Mutations at the interface between a nanobody and a CCA tRNA nucleotidyltransferase

The starting design was a 119-residue nanobody modelled against a CCA tRNA nucleotidyltransferase from Cytophagales. It engaged the target mainly through CDR3, with support from the other two CDRs and the framework. All structures and outcomes described here were computed predictions, untested by experiment.

Target sequence, possibly one domain of the protein: MLKTIPEILNKLPGYSIFLKGVLTFKNQEYYIAGGAIRDLILNKSSNIKDIDIFVTQDIYDEVYFEKFVHYLNEFGKVEYGPYGSPRWFPNKGNLFYYDIVPYYKFNVGLGIENNINKILNQFDFTANAIAYDIKNNILLDPIDGIKDINNKILKAVRLDFPDSYISDKIKLSRLSALWFRFMHYSSKLNFVIEPLTLSWIKQNAHRIKELSTFEKYFFSPTINEDLLAVIEN

Starting nanobody sequence: QVQLVESGGGLVQAGGTLKLSCAASGSISDFNSLAWYRQAPGKQRELVASITSDGRTSYADSVKGRFTISKDNAENTLYLRMNSLKPEDTAVYYCKAYLRFFLMKKDYWGQGTQVTVSS

Predicted complex (target, then binder):
Amino acid sequence: MLKTIPEILNKLPGYSIFLKGVLTFKNQEYYIAGGAIRDLILNKSSNIKDIDIFVTQDIYDEVYFEKFVHYLNEFGKVEYGPYGSPRWFPNKGNLFYYDIVPYYKFNVGLGIENNINKILNQFDFTANAIAYDIKNNILLDPIDGIKDINNKILKAVRLDFPDSYISDKIKLSRLSALWFRFMHYSSKLNFVIEPLTLSWIKQNAHRIKELSTFEKYFFSPTINEDLLAVIEN
Amino acid sequence: QVQLVESGGGLVQAGGTLKLSCAASGSISDFNSLAWYRQAPGKQRELVASITSDGRTSYADSVKGRFTISKDNAENTLYLRMNSLKPEDTAVYYCKAYLRFFLMKKDYWGQGTQVTVSS
Repeated sequence: MLKTIPEILNKLPGYSIFLKGVLTFKNQEYYIAGGAIRDLILNKSSNIKDIDIFVTQDIYDEVYFEKFVHYLNEFGKVEYGPYGSPRWFPNKGNLFYYDIVPYYKFNVGLGIENNINKILNQFDFTANAIAYDIKNNILLDPIDGIKDINNKILKAVRLDFPDSYISDKIKLSRLSALWFRFMHYSSKLNFVIEPLTLSWIKQNAHRIKELSTFEKYFFSPTINEDLLAVIEN
Repeated sequence: QVQLVESGGGLVQAGGTLKLSCAASGSISDFNSLAWYRQAPGKQRELVASITSDGRTSYADSVKGRFTISKDNAENTLYLRMNSLKPEDTAVYYCKAYLRFFLMKKDYWGQGTQVTVSS
């Protein structure tokens, strides 16, 4: 697996340019995490249409991060500027992109973590909570996500996120967003929902009333009819 | 979906000033980034200016010192003040917003407003 990951990544648009930047700007760490790594492990790398890159630093240095983003912009196009959530398009007119997420811009209600294992512990389900350390060629799986991918199990990483709204103006709770993601991805991936996660989904059926808010700000989730029937009872 | 609607475009002589507005139907204070893009005829769409939720700004080299991005969270409106306009600034200007939460990400684009700078 570790031998083939660099070979697969090198076939992705712009990865050689990205890797050169990683090796130039060595005073931070770079991790591919989430859907792209899950799909790679599933042998579905052709489904990878974008990559999330998490960047951590031992000592906060936003200027150093911005220099890396400026490097990317010299060899492609960066949208949203270097300060927000920069999105790098390596090829003009190509839809493939890299979303660059510095650790201090990833906060899902549990605070900011400067450690990739702690960041992964704030993800939605275990199959997404896997990271590839680009500089060291290491696959990090602190929560047994590979096991769950191999068994096609959708299992929550944790369920103790704050149940407050994302903001006073986006009246969608953090747990409701999670609830919709579990419903959607169990269907999309054809994964079986782990029993404790399923019990939580059923106990939280009231969250369906936030569907219109979720759709307004994010996407229309695919919800299996059998699960929907259980939720409504 | 959140909708973005640009206004304030038009015809202006070189050296002139325009202020573009982008009205959002949702809360702009929660977007990770807001930006103005432009697309001149026969050219690729390019980033003009961006502003983060905490007010950090960035500008393309071609507009630095002439254009100012700003936002009004209470009015849910993003602005682009354009001074010392040049014929090269002629383009359709687009408002764009970006929202990320967990692994979810969503882009919103406006329909665009035409800016024409005559020599």

Numbering runs sequentially along each chain, and residues belong to the binder unless identified as the target's. In CDR3, L99 and the stretch from F101 to M104 lay against largely hydrophobic target residues, including F123, I166, I170 and F218. R100 and K105 paired with target aspartates, and D107 with target R87. S33, Y98 and CDR2 gathered around the target loop running from Y80 to S85.

In the S58N/F101Y variant, the binder's predicted hold on the target was stronger. In CDR2, position 58 moved from target Y83 to target G81 and P82. In CDR3, Y101 kept most of the phenylalanine's packing and added a hydrogen bond to the backbone of target V108. The pairing left open which mutation mattered, and both were carried into the running best.

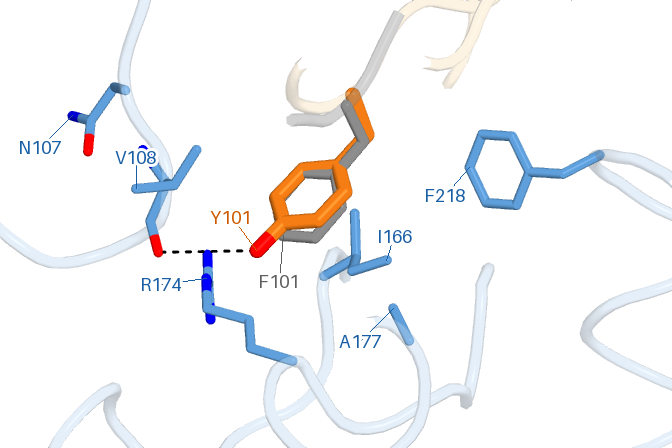
F101Y is shown with the old side chain in gray, the new one in orange, and target residues including V108, I166, R174 and F218 in blue. These views use one predicted model apiece and draw its polar contacts as dashes; only those that persist from model to model count as bonds in the text.

The S50N variant's computed affinity for the target was roughly maintained. Serine at this CDR2 position lay against target Y80 and hydrogen-bonded to its backbone, and asparagine did the same. Either small polar side chain apparently sufficed, and the mutation was not kept.

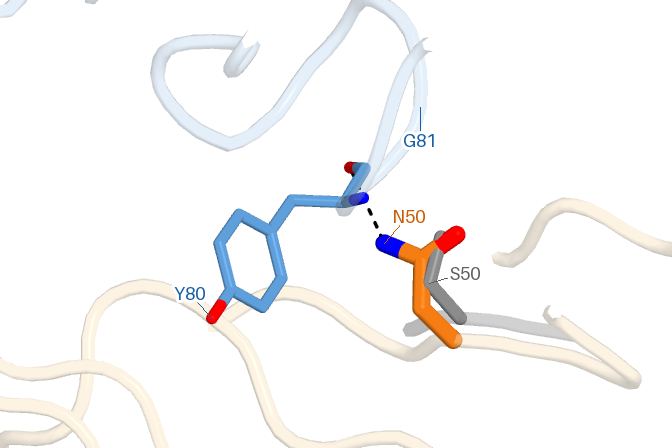
S50N is shown beside target Y80 and G81.

L99F with L103F appeared to impair predicted binding severely. In CDR3, L99 had rested on target I170, Y217 and F218, and L103 on target D52, F54 and F123. The variant could not be placed reliably on the target, so its contacts were unknown. Rigid rings may have fitted poorly where leucine had fitted, and both leucines were retained.

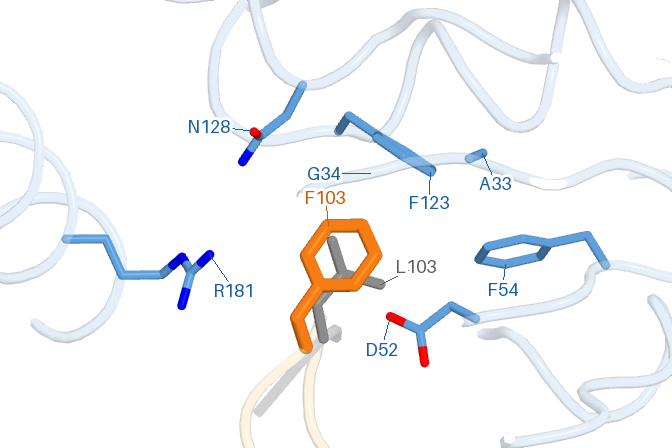
L103F is shown with target residues including D52, F54, F123 and N128.

In the S33D variant, the modelled hold on the target was stronger. Serine at this CDR1 position had touched only target Y80. Aspartate kept that contact, reached target G84 and S85, and hydrogen-bonded to both the backbone and side chain of the latter. Its carboxylate, a good hydrogen-bond acceptor, probably anchored this target loop. S33D joined the running best.

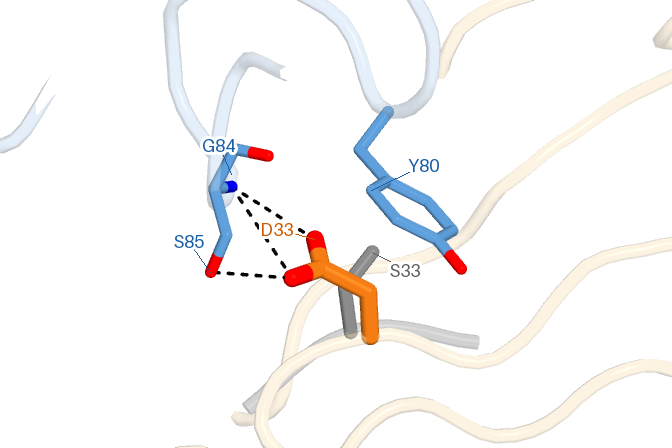
S33D is shown beside target Y80, G84 and S85.

The R100K variant's predicted affinity was about the same as that of the running best. Arginine in CDR3 had formed salt bridges with target D52 and D99, whereas lysine only grazed target S85, D99 and V101. Keeping a positive charge near the acidic patch may have been enough. R100 stayed in place.

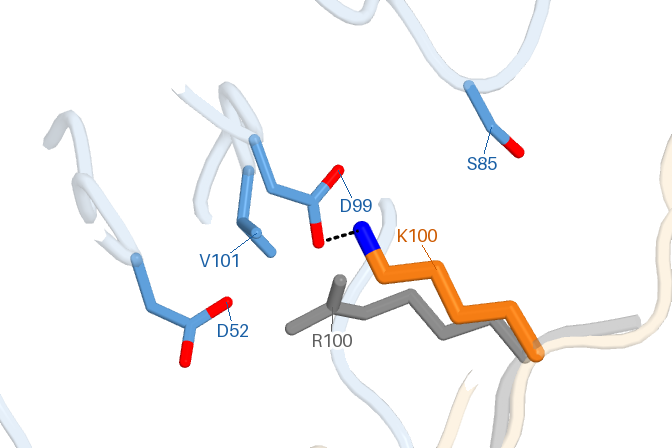
R100K is shown with target D52, S85, D99 and V101.

Y108L appeared to have little effect on computed binding. The tyrosine at the end of CDR3 had leaned on target Y217 and hydrogen-bonded to the target backbone at K216 and Y217. Leucine made no lasting contact, but F31 now met target Y217 and K106 bonded to the backbone of target F218, perhaps in compensation. The mutation was not adopted.

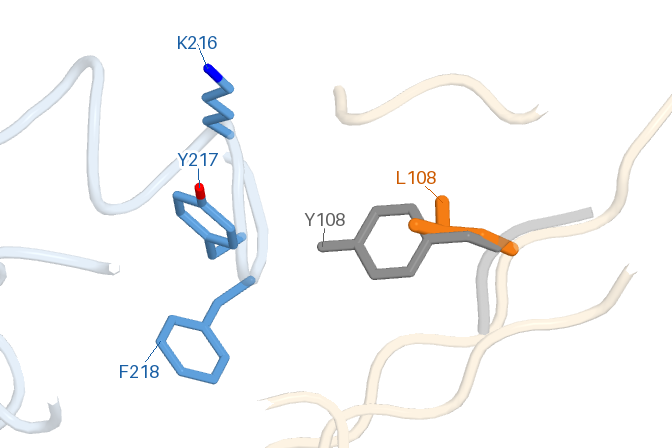
Y108L is shown near target K216, Y217 and F218.

In the L99F/L103R variant, the predicted hold on the target was far weaker. F99 kept target I170 and reached target I166, but left target Y217 and F218. R103 exchanged packing against target F54 and F123 for salt bridges with target D50 and D52 and a hydrogen bond to target Y97. The new polar contacts apparently could not replace the hydrophobic ones, though neither mutation could be blamed alone. Both were discarded.

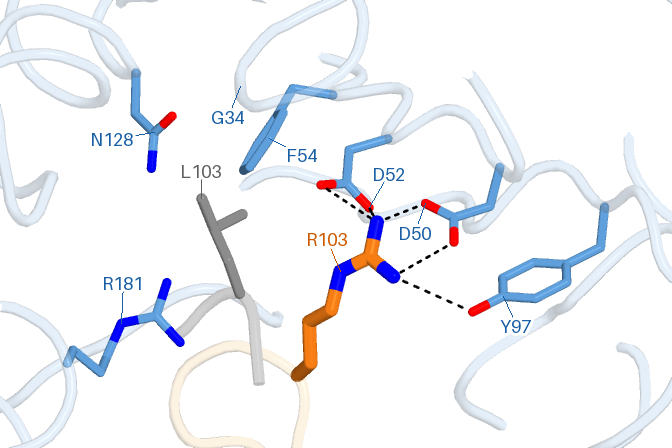
L103R is shown with target residues including D50, D52, F54 and Y97.

The F102G/Y108M variant's computed affinity increased. F102 had lain against target F106, V108, F123, D124 and R181, while glycine only brushed the first two. M108 gave up the tyrosine's hydrogen bonds and found no stable partner. Elsewhere, F31, T52 and L103 gained contacts with target Y217, G84 and N128, respectively, and K96 lost its salt bridge to target E79. Removing bulk may have let CDR3 settle better, although the contacts did not establish this. Both mutations entered the running best.

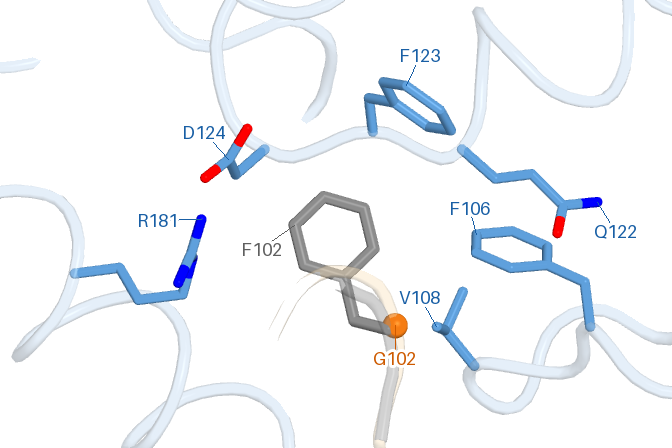
F102G is shown with target residues including F106, V108, F123 and R181.

T52N with G102S appeared to leave predicted binding essentially unchanged. In CDR2, N52 replaced a contact with target G84 by a hydrogen bond to the backbone of target Y83. S102, like glycine, only skimmed target F106 and V108, suggesting that a small side chain was tolerated there. Neither mutation was kept.

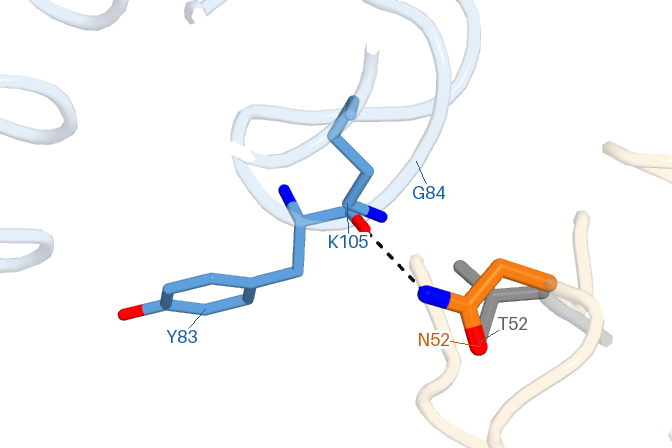
T52N is shown beside target Y83, G84 and K105.

In the S27W/G102Y variant, the modelled hold on the target was weaker. W27 in CDR1 touched target K169, as serine had. Y102 recovered the surface once covered by phenylalanine and added hydrogen bonds to target D124, but L103 lost target N128 and D33 lost its packing against target S85. Bulk at position 102 may have displaced other contacts, though the tryptophan could also have contributed. The running best stood.

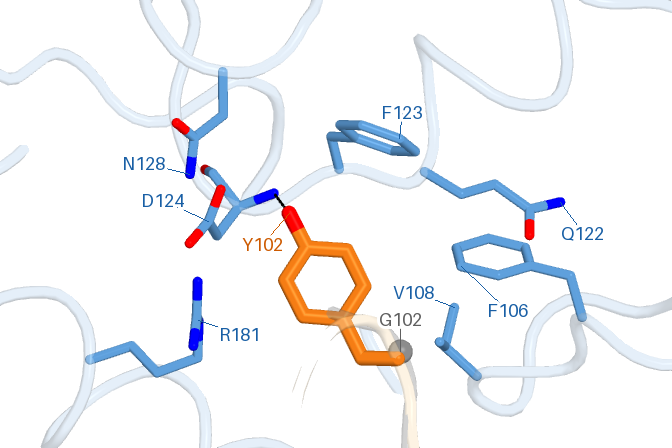
G102Y is shown with target residues including F106, V108, F123, D124 and R181.

The D33S/Y101F variant's predicted affinity decreased. Both mutations restored starting residues. S33 retained only target Y80, losing the hydrogen bonds to target S85, while F101 kept its packing but lost the bond to the backbone of target V108. The decline was consistent with the earlier gain from S33D alone, and the variant was set aside.

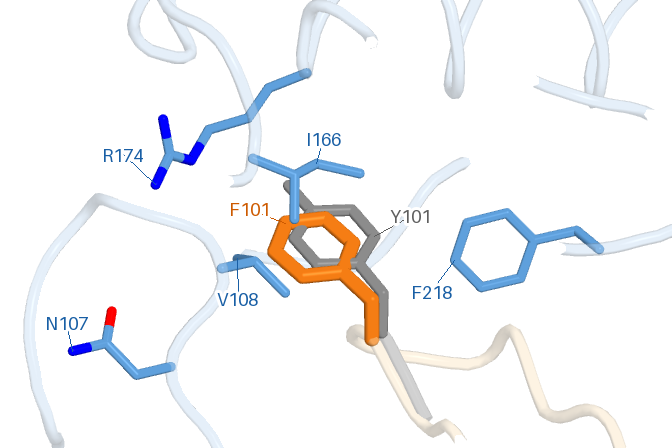
Y101F is shown with target N107, V108, I166, R174 and F218.

Y101F alone appeared to have almost no effect on computed binding. The ring still lay against target V108, I166, R174 and F218, so the lost hydrogen bond seemed dispensable. This pointed to D33S as the cause of the preceding decline, and cautioned against crediting the tyrosine hydroxyl for the gain from S58N/F101Y. The running best kept Y101.

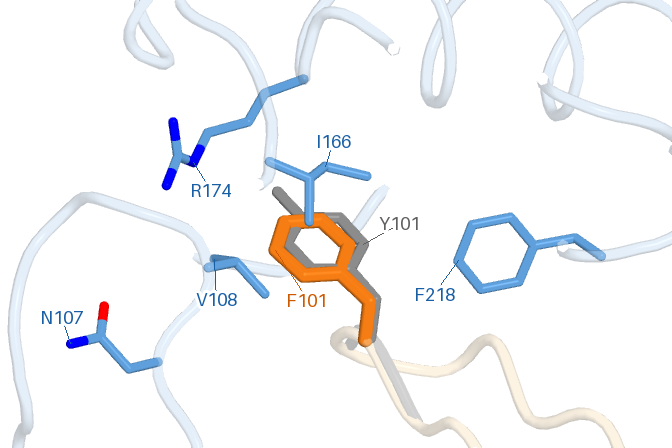
The single mutation Y101F is shown among target residues including V108, I166, R174 and F218.

In the K106R/D107M variant, the binder's expected hold on the target was weaker. R106 reproduced the lysine's packing and backbone hydrogen bond with target F218. M107 still touched target R87 but, being uncharged, could not keep the aspartate's salt bridge. That loss was the likelier cause, although the two CDR3 mutations were not tested separately. Neither was carried forward.

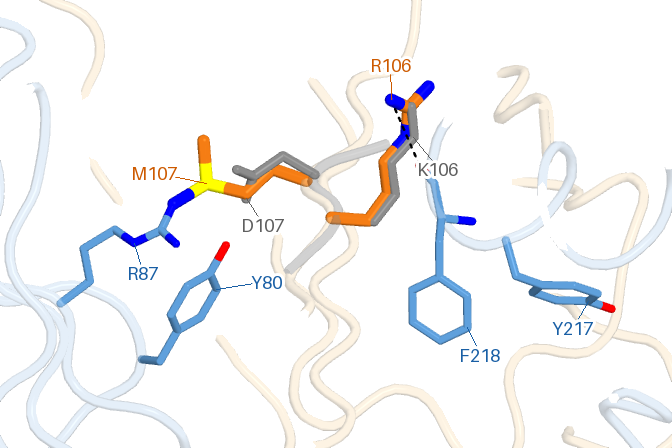
K106R and D107M are shown with target Y80, R87, Y217 and F218.

The G102R variant's modelled affinity decreased. Where glycine had made only glancing contact, arginine reached target V108, F161 and R181 and hydrogen-bonded to the backbone of target Q122. Meanwhile, R100 lost its salt bridge to target D52, and F31 and T52 lost packing. This single mutation supported the inference that a large residue at position 102 made contacts at the expense of the wider interface. Glycine was retained.

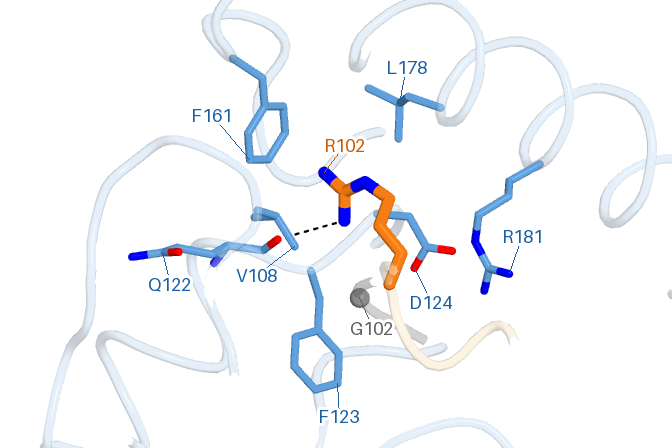
G102R is shown with target residues including V108, Q122, F161 and R181.

N58H with Y98W appeared to impair predicted binding greatly. Position 58 shifted from target Y80 to target P82, while W98 in CDR3 met target Y80 and S85 just as tyrosine had. However, D33 lost its contact with target G84 and its hydrogen bond to the side chain of target S85. The larger indole may have crowded this anchor, but a role for H58 could not be excluded. Both mutations were dropped.

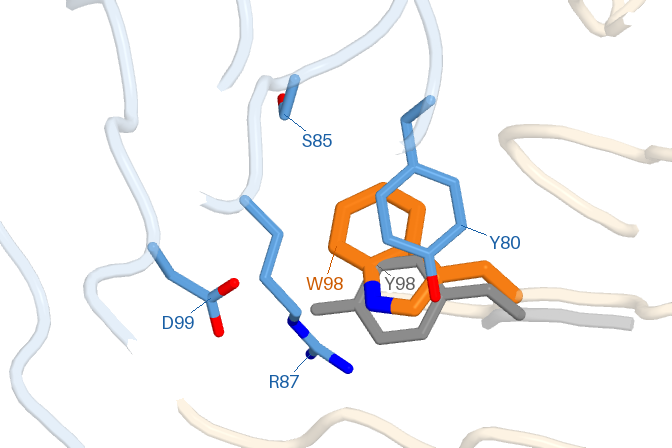
Y98W is shown with target Y80, S85, R87 and D99.

In the S50G/L99T variant, the computed hold on the target was much weaker. G50 no longer rested on target Y80. T99 scarcely reached target I170 and F218 and lost target Y217, plausibly because threonine was too short and polar for that hydrophobic patch. Either loss could have contributed, and the running best was unchanged.

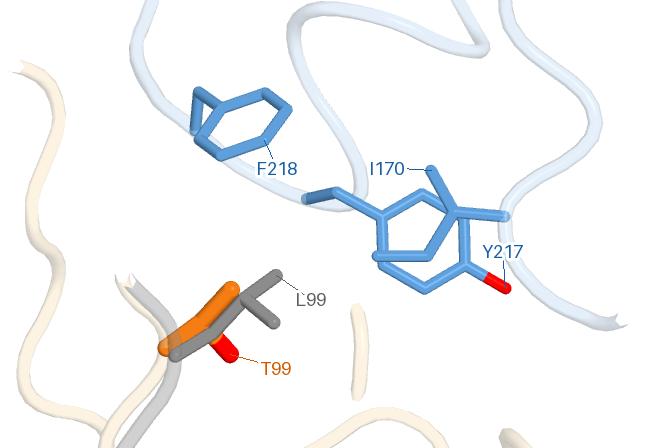
L99T is shown beside target I170, Y217 and F218.

The L103A/K105F variant's predicted affinity decreased sharply. L103 had contacted target F123 and N128, and K105 had formed salt bridges with target D50, D52 and D99. No dependable binding arrangement emerged for the variant. Trimming a hydrophobic contact and putting an uncharged ring beside clustered carboxylates were both plausible causes, and neither mutation was kept.

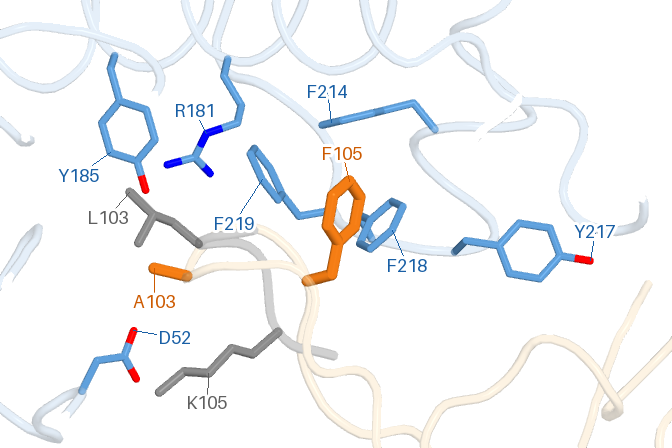
K105F and L103A are shown laid onto the earlier design's pose, with target residues including D52, R181, F214 and F218.

The best design overall was the F102G/Y108M variant, which also carried S33D, S58N and F101Y. It was predicted to bind far better than the starting design, and its interface was modelled with confidence.

Final nanobody sequence: QVQLVESGGGLVQAGGTLKLSCAASGSISDFNDLAWYRQAPGKQRELVASITSDGRTNYADSVKGRFTISKDNAENTLYLRMNSLKPEDTAVYYCKAYLRYGLMKKDMWGQGTQVTVSS

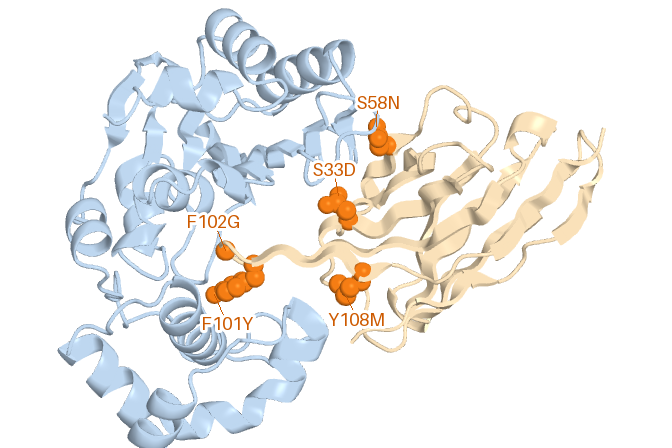
The whole final complex is shown with the target in pale blue, the binder in pale orange, and side chains that differ from the start as orange spheres.

For this target, the predictions favored a CDR3 that combined hydrophobic packing with complementary charge. The packing came from leucine at 99 against target I170, Y217 and F218, leucine at 103 against target F123, and either tyrosine or phenylalanine at 101. M104, which was never varied, lay against target F214, F218 and F219. The preferred charges were lysine at 105 facing target D50, D52 and D99, arginine or lysine at 100, and aspartate at 107 opposite target R87. At the target's Y80 to S85 loop, the predictions favored aspartate at 33, the only gain traced to a single mutation, accompanied by tyrosine at 98 and asparagine at 58.

The predictions also favored glycine or serine at 102, and tolerated asparagine at 50 and 52 and the loss of tyrosine at 108. They disfavored large residues at 102, even those that added hydrogen bonds. With less certainty, because these mutations came in pairs, they argued against replacing either leucine, enlarging Y98, or removing the charge at 105 or 107.